# Tuning a helical minibinder against a restriction endonuclease

Target, a restriction endonuclease from Actinomycetes: MSRTTVLYDPDGHIEAELPLDRTTHQCLIKAVLAWKGDPGLQAADYHQIALQLTGAARSVATDVRRAAGRLPERRAARALAEYVLDDADQRLAAPLEGTAGCAQERARIVRSLYERLDRLTELAPAPAS

Starting binder, 63 residues: NKIFEKLRKKFEKLGKIAFYDALEEVLEVLEENPGLSPKEKEKLFNKEAKKQEKKADKLVKLQ

Modelled complex:
């Protein structure tokens, strides 16, 4: 079962490594950032949303790091990507709270990482078709 | 770098994506001018960062 090794993850890493697809992440980001007041959720719901967005941020950050690594070390876009990743890490280091504000900050992080990934992909497309 | 932090703070109301775009423009100018001394790179960075600060001021007014 070569690919099924991912299916046997008792620590829950499979769920962290099987991220929602980009469309699902962006729908969640759009919904969360559209909140204009108190959406009336319980703290546990905000916490779960923020947790999902944190997982998404870490998954996209991995992709950003990989895409930046395809660029020469002195390239401006690579240096910026490393700054963006460090900034995201610092913002994610804040405590995970069951608040709309925490969820929205995490959504902004994921959105900014996708924007960075798209820029890097434009500059150095992956060799796959 | 105090000009970098001023630039970052100027963009706080415009959001991180706008700030990263502004910073990318500055860094690209530095990339297009290889062979500068560290002091010359700092001066060019500061010049280009000030252009981005003025652009940010204009954008905030349009909000």
């Amino acid at each position: 079962m070569s690919r099924t090794t991912v299916l046997y993850d008792p620590d829950g890493h499979i769920e962290a490594e099987l991220p929602l697809d980009r469309t699902t992440h962006q729908c969640l980001i759009k919904a969360v950032l559209a909140w204009k007041g108190d959406p009336g959720l319980q703290a546990a719901d905000y916490h779960q949303i923020a947790l999902q967005l944190t997982g998404a941020a870490r998954s996209v950050a991995t992709d950003v790091r990989r895409a930046a690594g395809r660029l020469p070390e002195r390239r401006a876009a690579r240096a910026l990507a490393e700054y963006v990743l460090d900034d995201a890490d610092q913002r994610l280091a804040a405590p995970l709270e069951g608040t709309a504000g925490c969820a929205q900050e995490r959504a902004r992080i994921v959105r900014s990482l996708y924007e960075r990934l798209d820029r890097l992909t434009e500059l150095a497309p992956a060799p796959a078709s | 770098n105090k000009i970098f932090e001023k630039l970052r703070k100027k963009f706080e109301k415009l959001g991180k994506i706008a700030f990263y775009d502004a910073l990318e423009e500055v860094l690209e100018v530095l990339e297009e001018n290889p062979g500068l001394s560290p002091k010359e790179k700092e001066k060019l960075f500061n010049k280009e960062a000030k252009k981005q600060e003025k652009k940010a001021d204009k954008l905030v007014k349009l909000q």

The target site is mostly helical. Ala76, Leu80, Tyr83 and Val84 form a largely nonpolar strip, with loop residues Arg74 and Arg75 at one end and Asp87 and Arg91 at the other. Glu115, Arg116 and Arg119 lie alongside. The binder meets this surface mainly through its second helix.

All structures and outcomes here come from computation, and none is an experimental measurement. Each variant is built on, and compared with, the best design so far, called the baseline.

## 1. Phe4→Trp/Tyr20→Ile

Binder Phe4 rests on target Tyr83, while binder Tyr20 lies against Tyr83 and Val84 and hydrogen-bonds to Asp87. Predicted binding is far weaker, and the variant cannot be placed reliably. Isoleucine may underfill the strip, or tryptophan may crowd it.

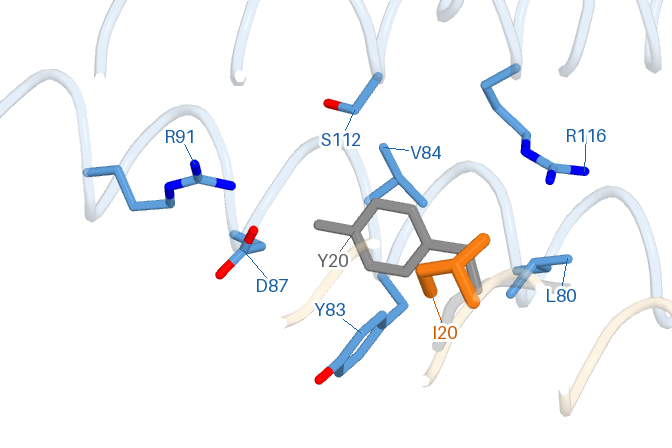
Tyr20→Ile, with the old side chain gray, the new one orange, and target residues including Tyr83, Val84 and Asp87 blue. Dashes in these pictures mark polar contacts in a single prediction; only those that persist from model to model count as bonds in the text.

## 2. Lys16→Glu

Binder Lys16 forms a salt bridge with target Asp87 but presses against positively charged Arg91. The variant is predicted to bind better and becomes the baseline.

Glu16 pairs with Arg91, though it sits near Asp87, and binder Arg8 now engages Asp87 and Tyr83. Binder Tyr20 also reaches target Leu80. Better charge pairing probably outweighs the losses, which include binder Glu28's bridge to Arg119.

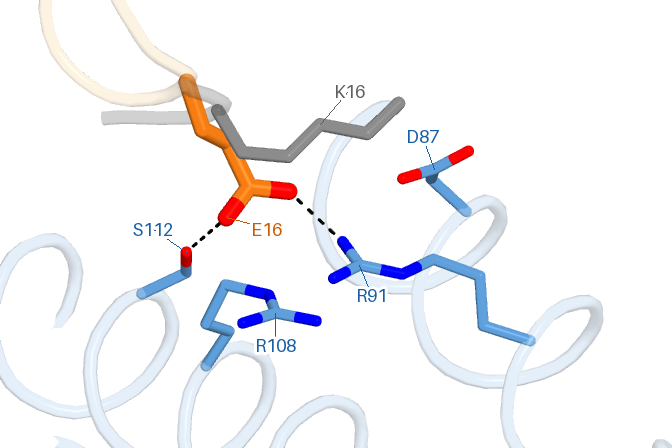
Lys16→Glu beside target Asp87 and Arg91.

## 3. Glu28→Gly

In the baseline, binder Glu28 leans on target Ala76. Computed binding goes down. Glycine only grazes Ala76, and its flexibility may also destabilize the second helix.

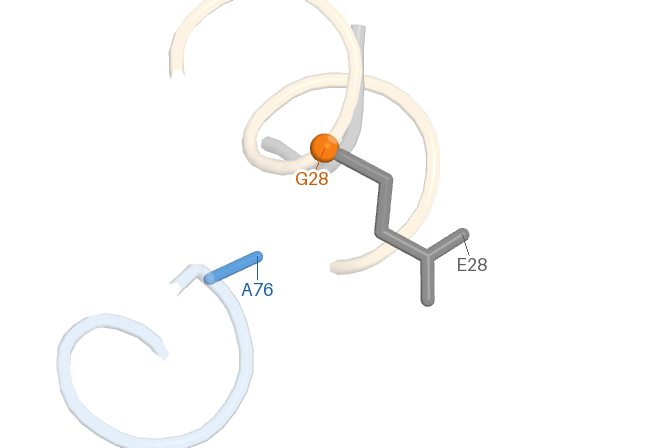
Glu28→Gly next to target Ala76.

## 4. Leu27→Val

Binder Leu27 covers target Ala76, Ala79 and Leu80. Predicted affinity is much lower, with no dependable binding geometry. Valine is shorter and branches near the backbone, so it probably cannot reach across this patch.

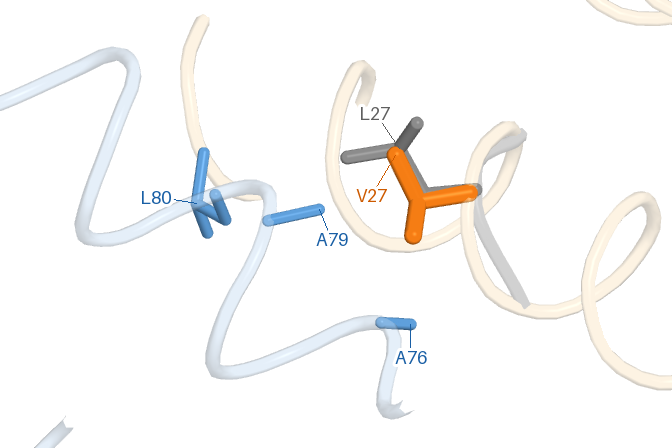
Leu27→Val overlaid on the baseline pose, with target Ala76, Ala79 and Leu80.

## 5. Ile17→Glu/Asn46→Ser

Neither binder residue holds a consistent target contact in the baseline. The pair is predicted to be advantageous, and both changes carry forward.

Glu17 bridges to target Arg116 while lying against like-charged Glu115. Ser46, in the third helix, stays out of the interface. The bridge may help, but neither change is tested alone.

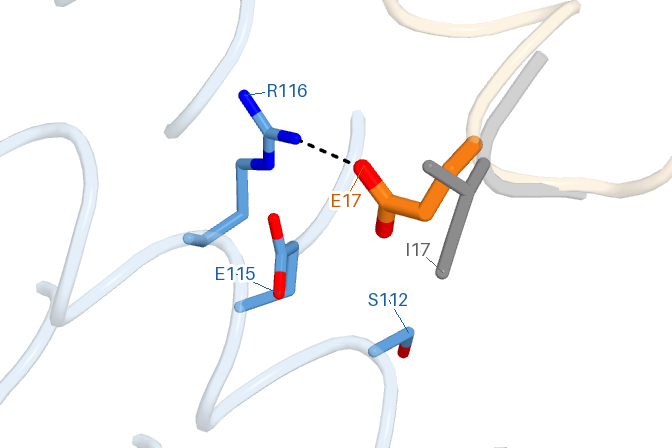
Ile17→Glu among target Ser112, Glu115 and Arg116.

## 6. Arg8→Gln/Leu23→Pro

Binder Arg8 hydrogen-bonds to target Tyr83 and pairs with Asp87, and binder Leu23 sits on Leu80 and Tyr83. The variant is predicted to bind far worse, and no convincing complex emerges. Proline lacks the backbone NH needed for helical hydrogen bonding and may distort the second helix. Losing arginine's charge could add to the cost.

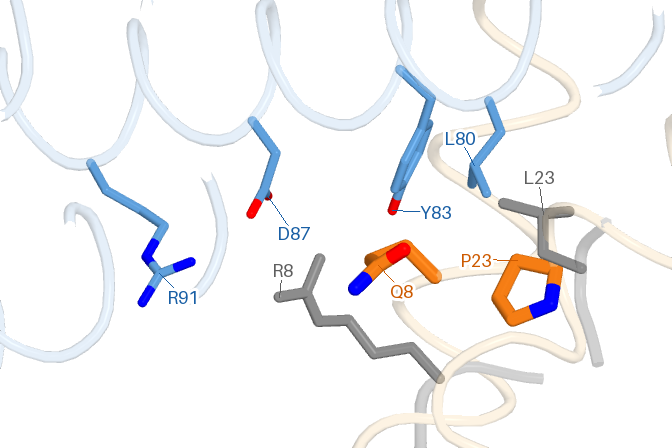
Arg8→Gln/Leu23→Pro overlaid on the baseline pose, with target Leu80, Tyr83, Asp87 and Arg91.

## 7. Glu16→Asn/Tyr20→Phe

Binder Glu16 pairs with target Arg91, and binder Tyr20 touches Leu80, Tyr83, Val84 and Arg116. Computed binding goes down sharply.

Asn16 loses the salt bridge, while Phe20 keeps the strip but leaves Arg116. Either loss could matter, and a new bridge from binder Glu24 to Arg119 does not compensate.

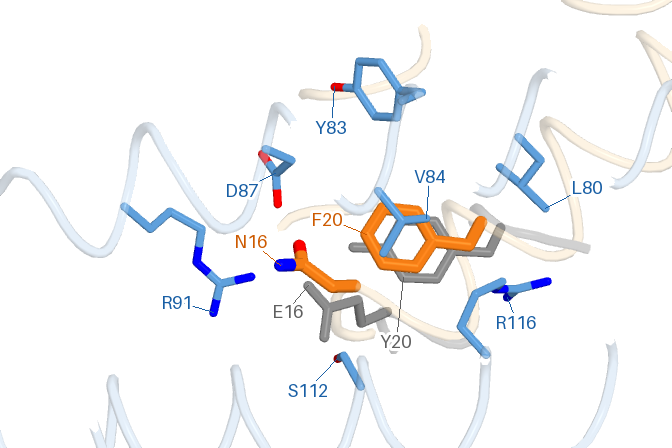
Glu16→Asn/Tyr20→Phe facing target Tyr83, Arg91 and Arg116.

## 8. Glu31→Asp

Binder Glu31 lies against target Arg75 and forms a salt bridge with it. It also hydrogen-bonds to the backbone of Ala76 and makes a backbone hydrogen bond to Arg74. This change is predicted to be very damaging.

Asp31 keeps only the salt bridge, and binder Leu27 slips off Ala79, although polar contacts form elsewhere. Charge alone seems insufficient: glutamate's extra methylene probably supplies necessary reach.

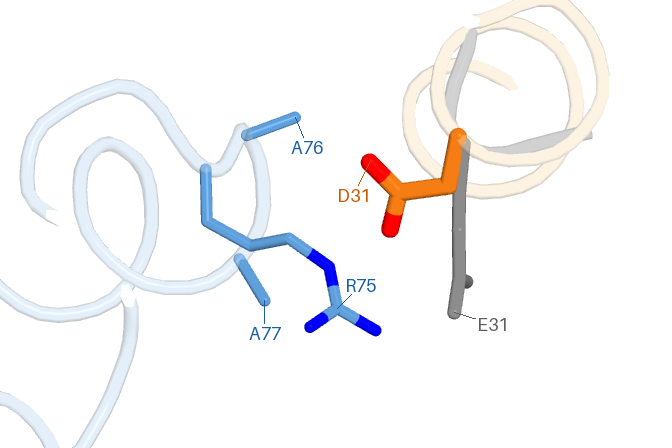
Glu31→Asp near target Arg75, Ala76 and Ala77, with the old binder overlaid on the new pose.

## 9. Glu17→Arg/Leu23→Pro

Binder Glu17 pairs with target Arg116, and binder Leu23 contacts Leu80 and Tyr83. Predicted binding is much weaker, without a trustworthy pose. A mid-helix proline is again suspect, though arginine could also repel Arg116.

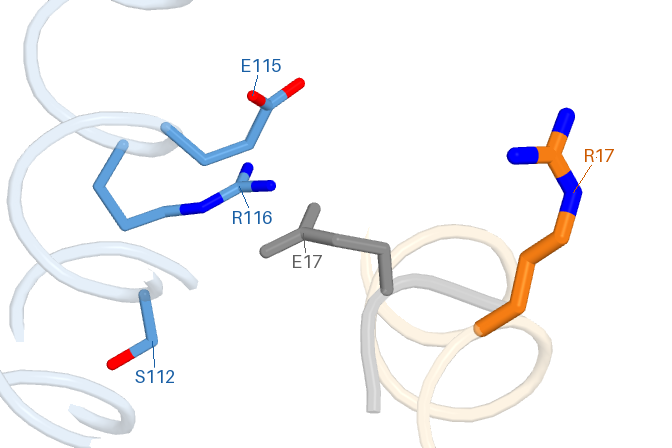
Glu17→Arg overlaid on the baseline pose, with target Ser112, Glu115 and Arg116.

## 10. Glu17→Val/Glu24→Asp

Binder Glu17 meets target Glu115 and Arg116, while binder Glu24 rests on Leu80. Predicted affinity is far lower.

Val17 hardly reaches the target, and Asp24 bridges to Arg116 and Arg119. Meanwhile binder Leu23, Leu27 and Glu28 each lose some packing, suggesting that new salt bridges cannot replace a close fit along the strip.

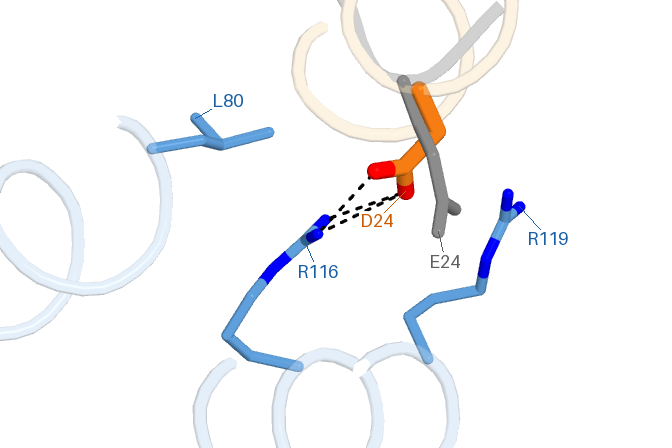
Glu24→Asp near target Leu80, Arg116 and Arg119, with the old binder overlaid on the new pose.

## 11. Tyr20→Ile/Leu23→Trp

Both binder residues contact target Leu80 and Tyr83, with Tyr20 extending to Val84 and Arg116. The variant is predicted to bind much worse, and its placement is uncertain. Both replacements are hydrophobic, so poor shape matching is a plausible cause.

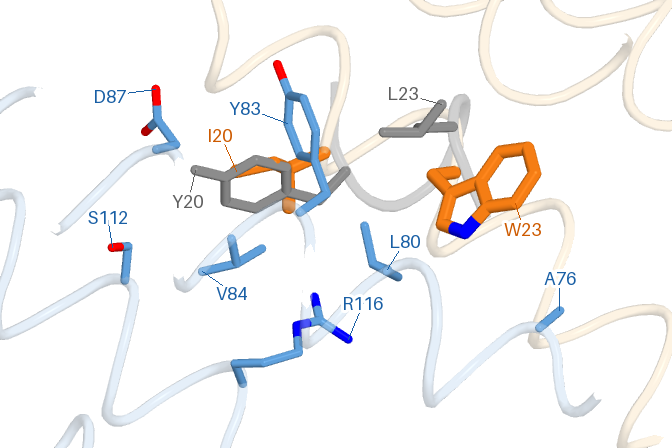
Tyr20→Ile/Leu23→Trp opposite target Leu80, Tyr83 and Val84.

## 12. Ile3→Ala/Phe4→Ile

In the binder's first helix, Ile3 has no lasting target contact and Phe4 touches target Tyr83. Computed binding goes up, making this the baseline.

Ile4 still touches Tyr83, and Ala3 remains outside the interface. The contacts do not explain the gain.

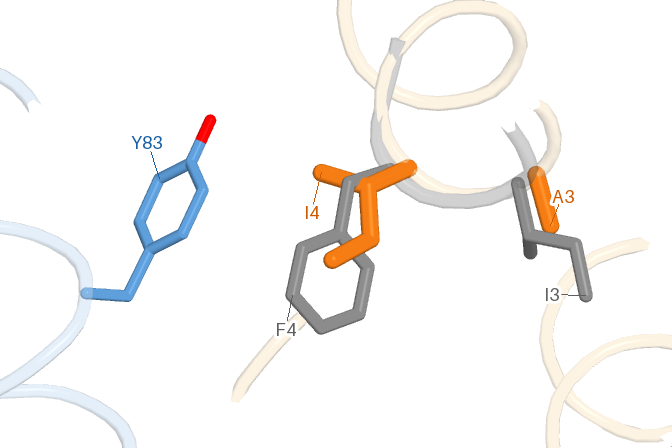
Ile3→Ala/Phe4→Ile with target Tyr83.

## 13. Glu31→Trp

Binder Glu31 holds target Arg74, Arg75 and Ala76 through polar bonds. With tryptophan, predicted binding is far weaker.

Trp31 lies on Arg74 and Ala76 but makes none of those bonds, and binder Leu30 loses its backbone hydrogen bond to Arg74. Bulk appears to be a poor substitute here.

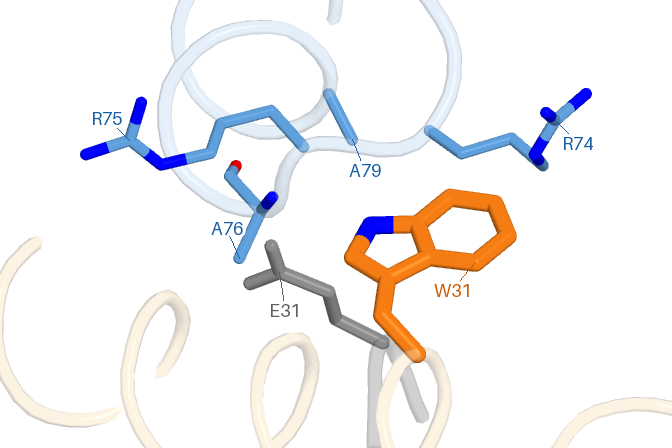
Glu31→Trp beside target Arg74, Arg75 and Ala76.

## 14. Glu17→Gln/Val60→Ile

Binder Glu17 bridges to target Arg116 beside Glu115, whereas binder Val60 has no regular contact. The pair is predicted to be tolerated, with binding about level, so the baseline stays.

Gln17 only brushes the target, and Ile60 remains uninvolved. The bridge thus looks dispensable, perhaps because removing the charge also relieves repulsion from Glu115.

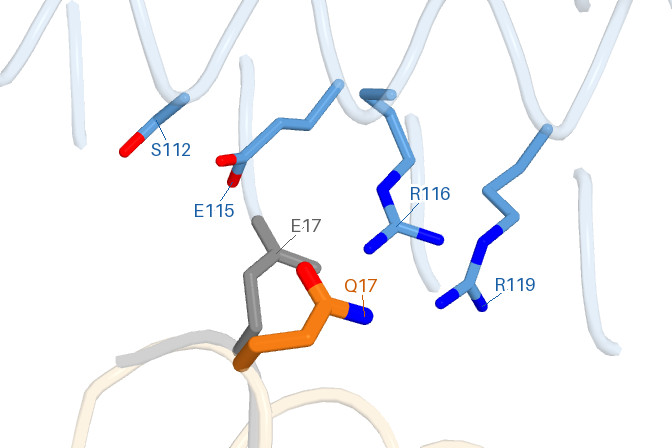
Glu17→Gln near target Glu115, Arg116 and Arg119.

## 15. Glu17→Ile/Glu31→Thr

These binder glutamates pair with target Arg116 and Arg75, respectively. Computed binding goes down steeply.

Ile17 touches Glu115, and Thr31 touches Arg74 and Ala76. Both bridges disappear, as do the hydrogen bonds from binder positions 30 and 31. The single changes at 31 suggest that this position could explain much of the drop.

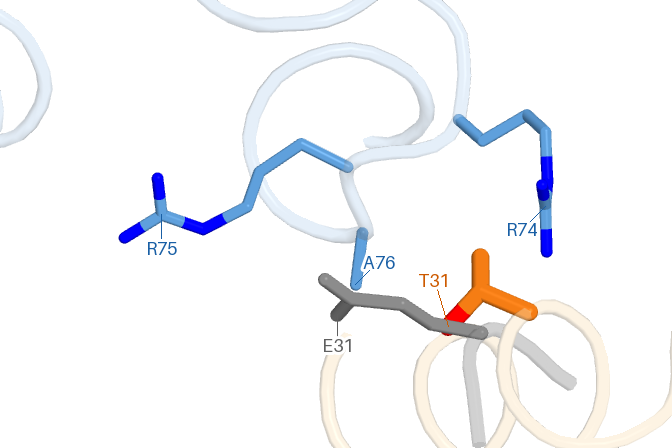
Glu31→Thr with target Arg74, Arg75 and Ala76.

## 16. Leu27→Met

Binder Leu27 spans target Ala76, Ala79 and Leu80. Predicted affinity is about the same, and leucine stays. Methionine covers the same residues, supporting the idea that this position needs more reach than valine offers.

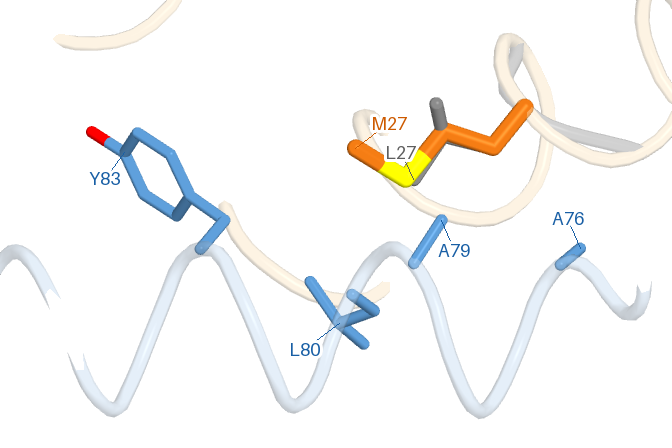
Leu27→Met against target Ala76, Ala79 and Leu80.

## 17. Glu31→Trp/Pro34→Trp

Binder Glu31 bonds to target Arg74 through Ala76, while Pro34, in a binder loop, skims Arg74. Together the changes are predicted to be highly damaging.

Trp31 merely rests on Arg74, Trp34 finds no stable partner, and binder Leu30 loses its hydrogen bond. As in variant 13, losing Glu31's polar bonds is the likely cause.

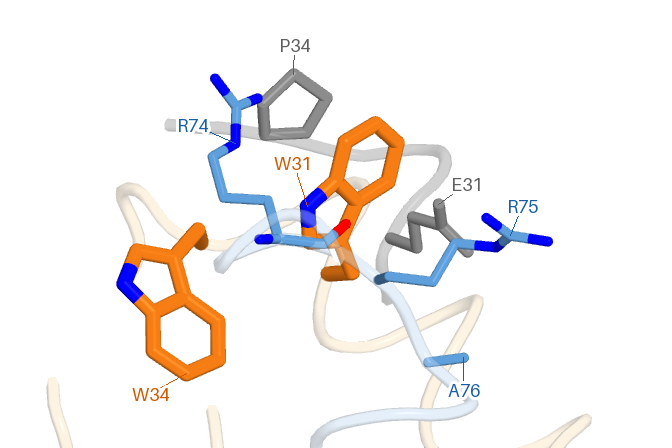
Glu31→Trp/Pro34→Trp near target Arg74, Arg75 and Ala76.

## 18. Leu23→Phe/Leu30→Glu

Binder Leu23 lies on target Leu80 and Tyr83, and binder Leu30 bonds through its backbone to Arg74. Computed binding is essentially unchanged, and neither change is kept.

Both new residues preserve these contacts. Phenylalanine apparently fits the strip, and a backbone bond need not depend on the side chain.

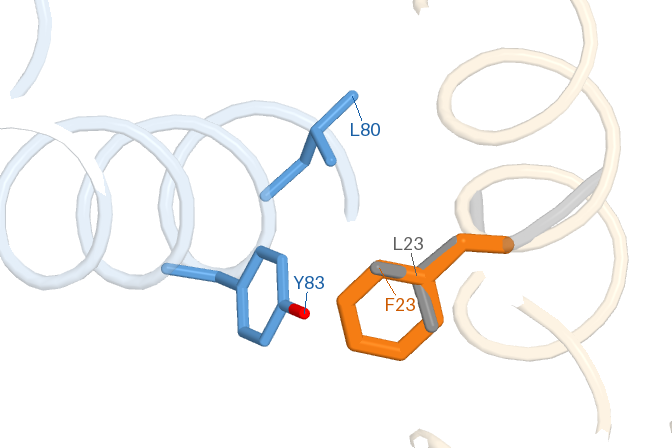
Leu23→Phe against target Leu80 and Tyr83.

## 19. Glu24→Leu/Asn33→Asp

Binder Glu24 contacts target Leu80, and binder Asn33 lightly touches Arg74. The variant is predicted to bind about as well as the baseline, which stands.

Leu24 spreads over Ala76, Ala77 and Leu80, while Asp33 has no persistent contact and binder Leu30 loses its bond to Arg74. Gains and losses may cancel.

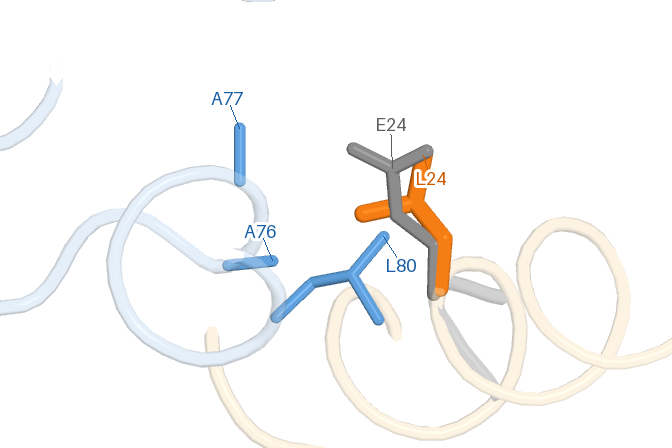
Glu24→Leu beside target Ala76, Ala77 and Leu80.

## The final design and what the target wants

The best design overall is variant 12: NKAIEKLRKKFEKLGEEAFYDALEEVLEVLEENPGLSPKEKEKLFSKEAKKQEKKADKLVKLQ

It carries Ile3→Ala/Phe4→Ile/Lys16→Glu/Ile17→Glu/Asn46→Ser and is predicted to bind far better than the start, with a confidently modelled interface.

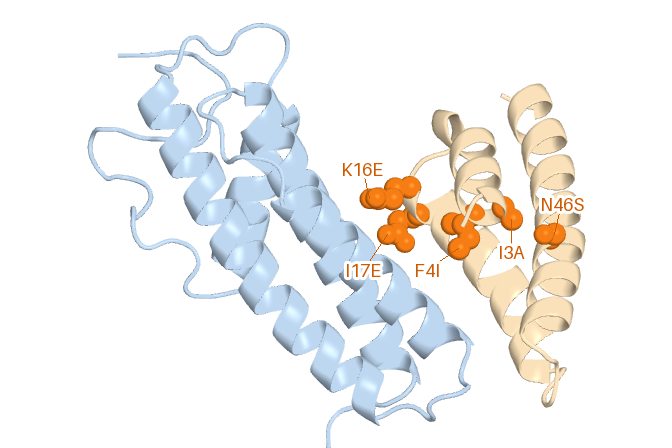
The final complex, with the target pale blue, the binder pale orange, and side chains that differ from the start as orange spheres.

The predictions favor an intact helix that lays binder positions 20, 23 and 27 along the target's nonpolar strip. That means tyrosine at 20, although it is never changed alone, leucine or phenylalanine at 23, and leucine or methionine at 27. Binder Ile4 and Phe19 complete the packing around target Tyr83.

At the ends of the strip, they favor well-placed charges. Binder Glu16 pairs with target Arg91, and binder Arg8 with Asp87. Position 31 calls for glutamate, which reaches both target Arg75 and the Ala76 backbone. There is more latitude at binder positions 17 (glutamate or glutamine), 24 and 30 (glutamate or leucine).

The predictions disfavor lysine at binder position 16, proline or glycine within the second helix, a shortened side chain at 27, and every replacement tried at 31, even aspartate.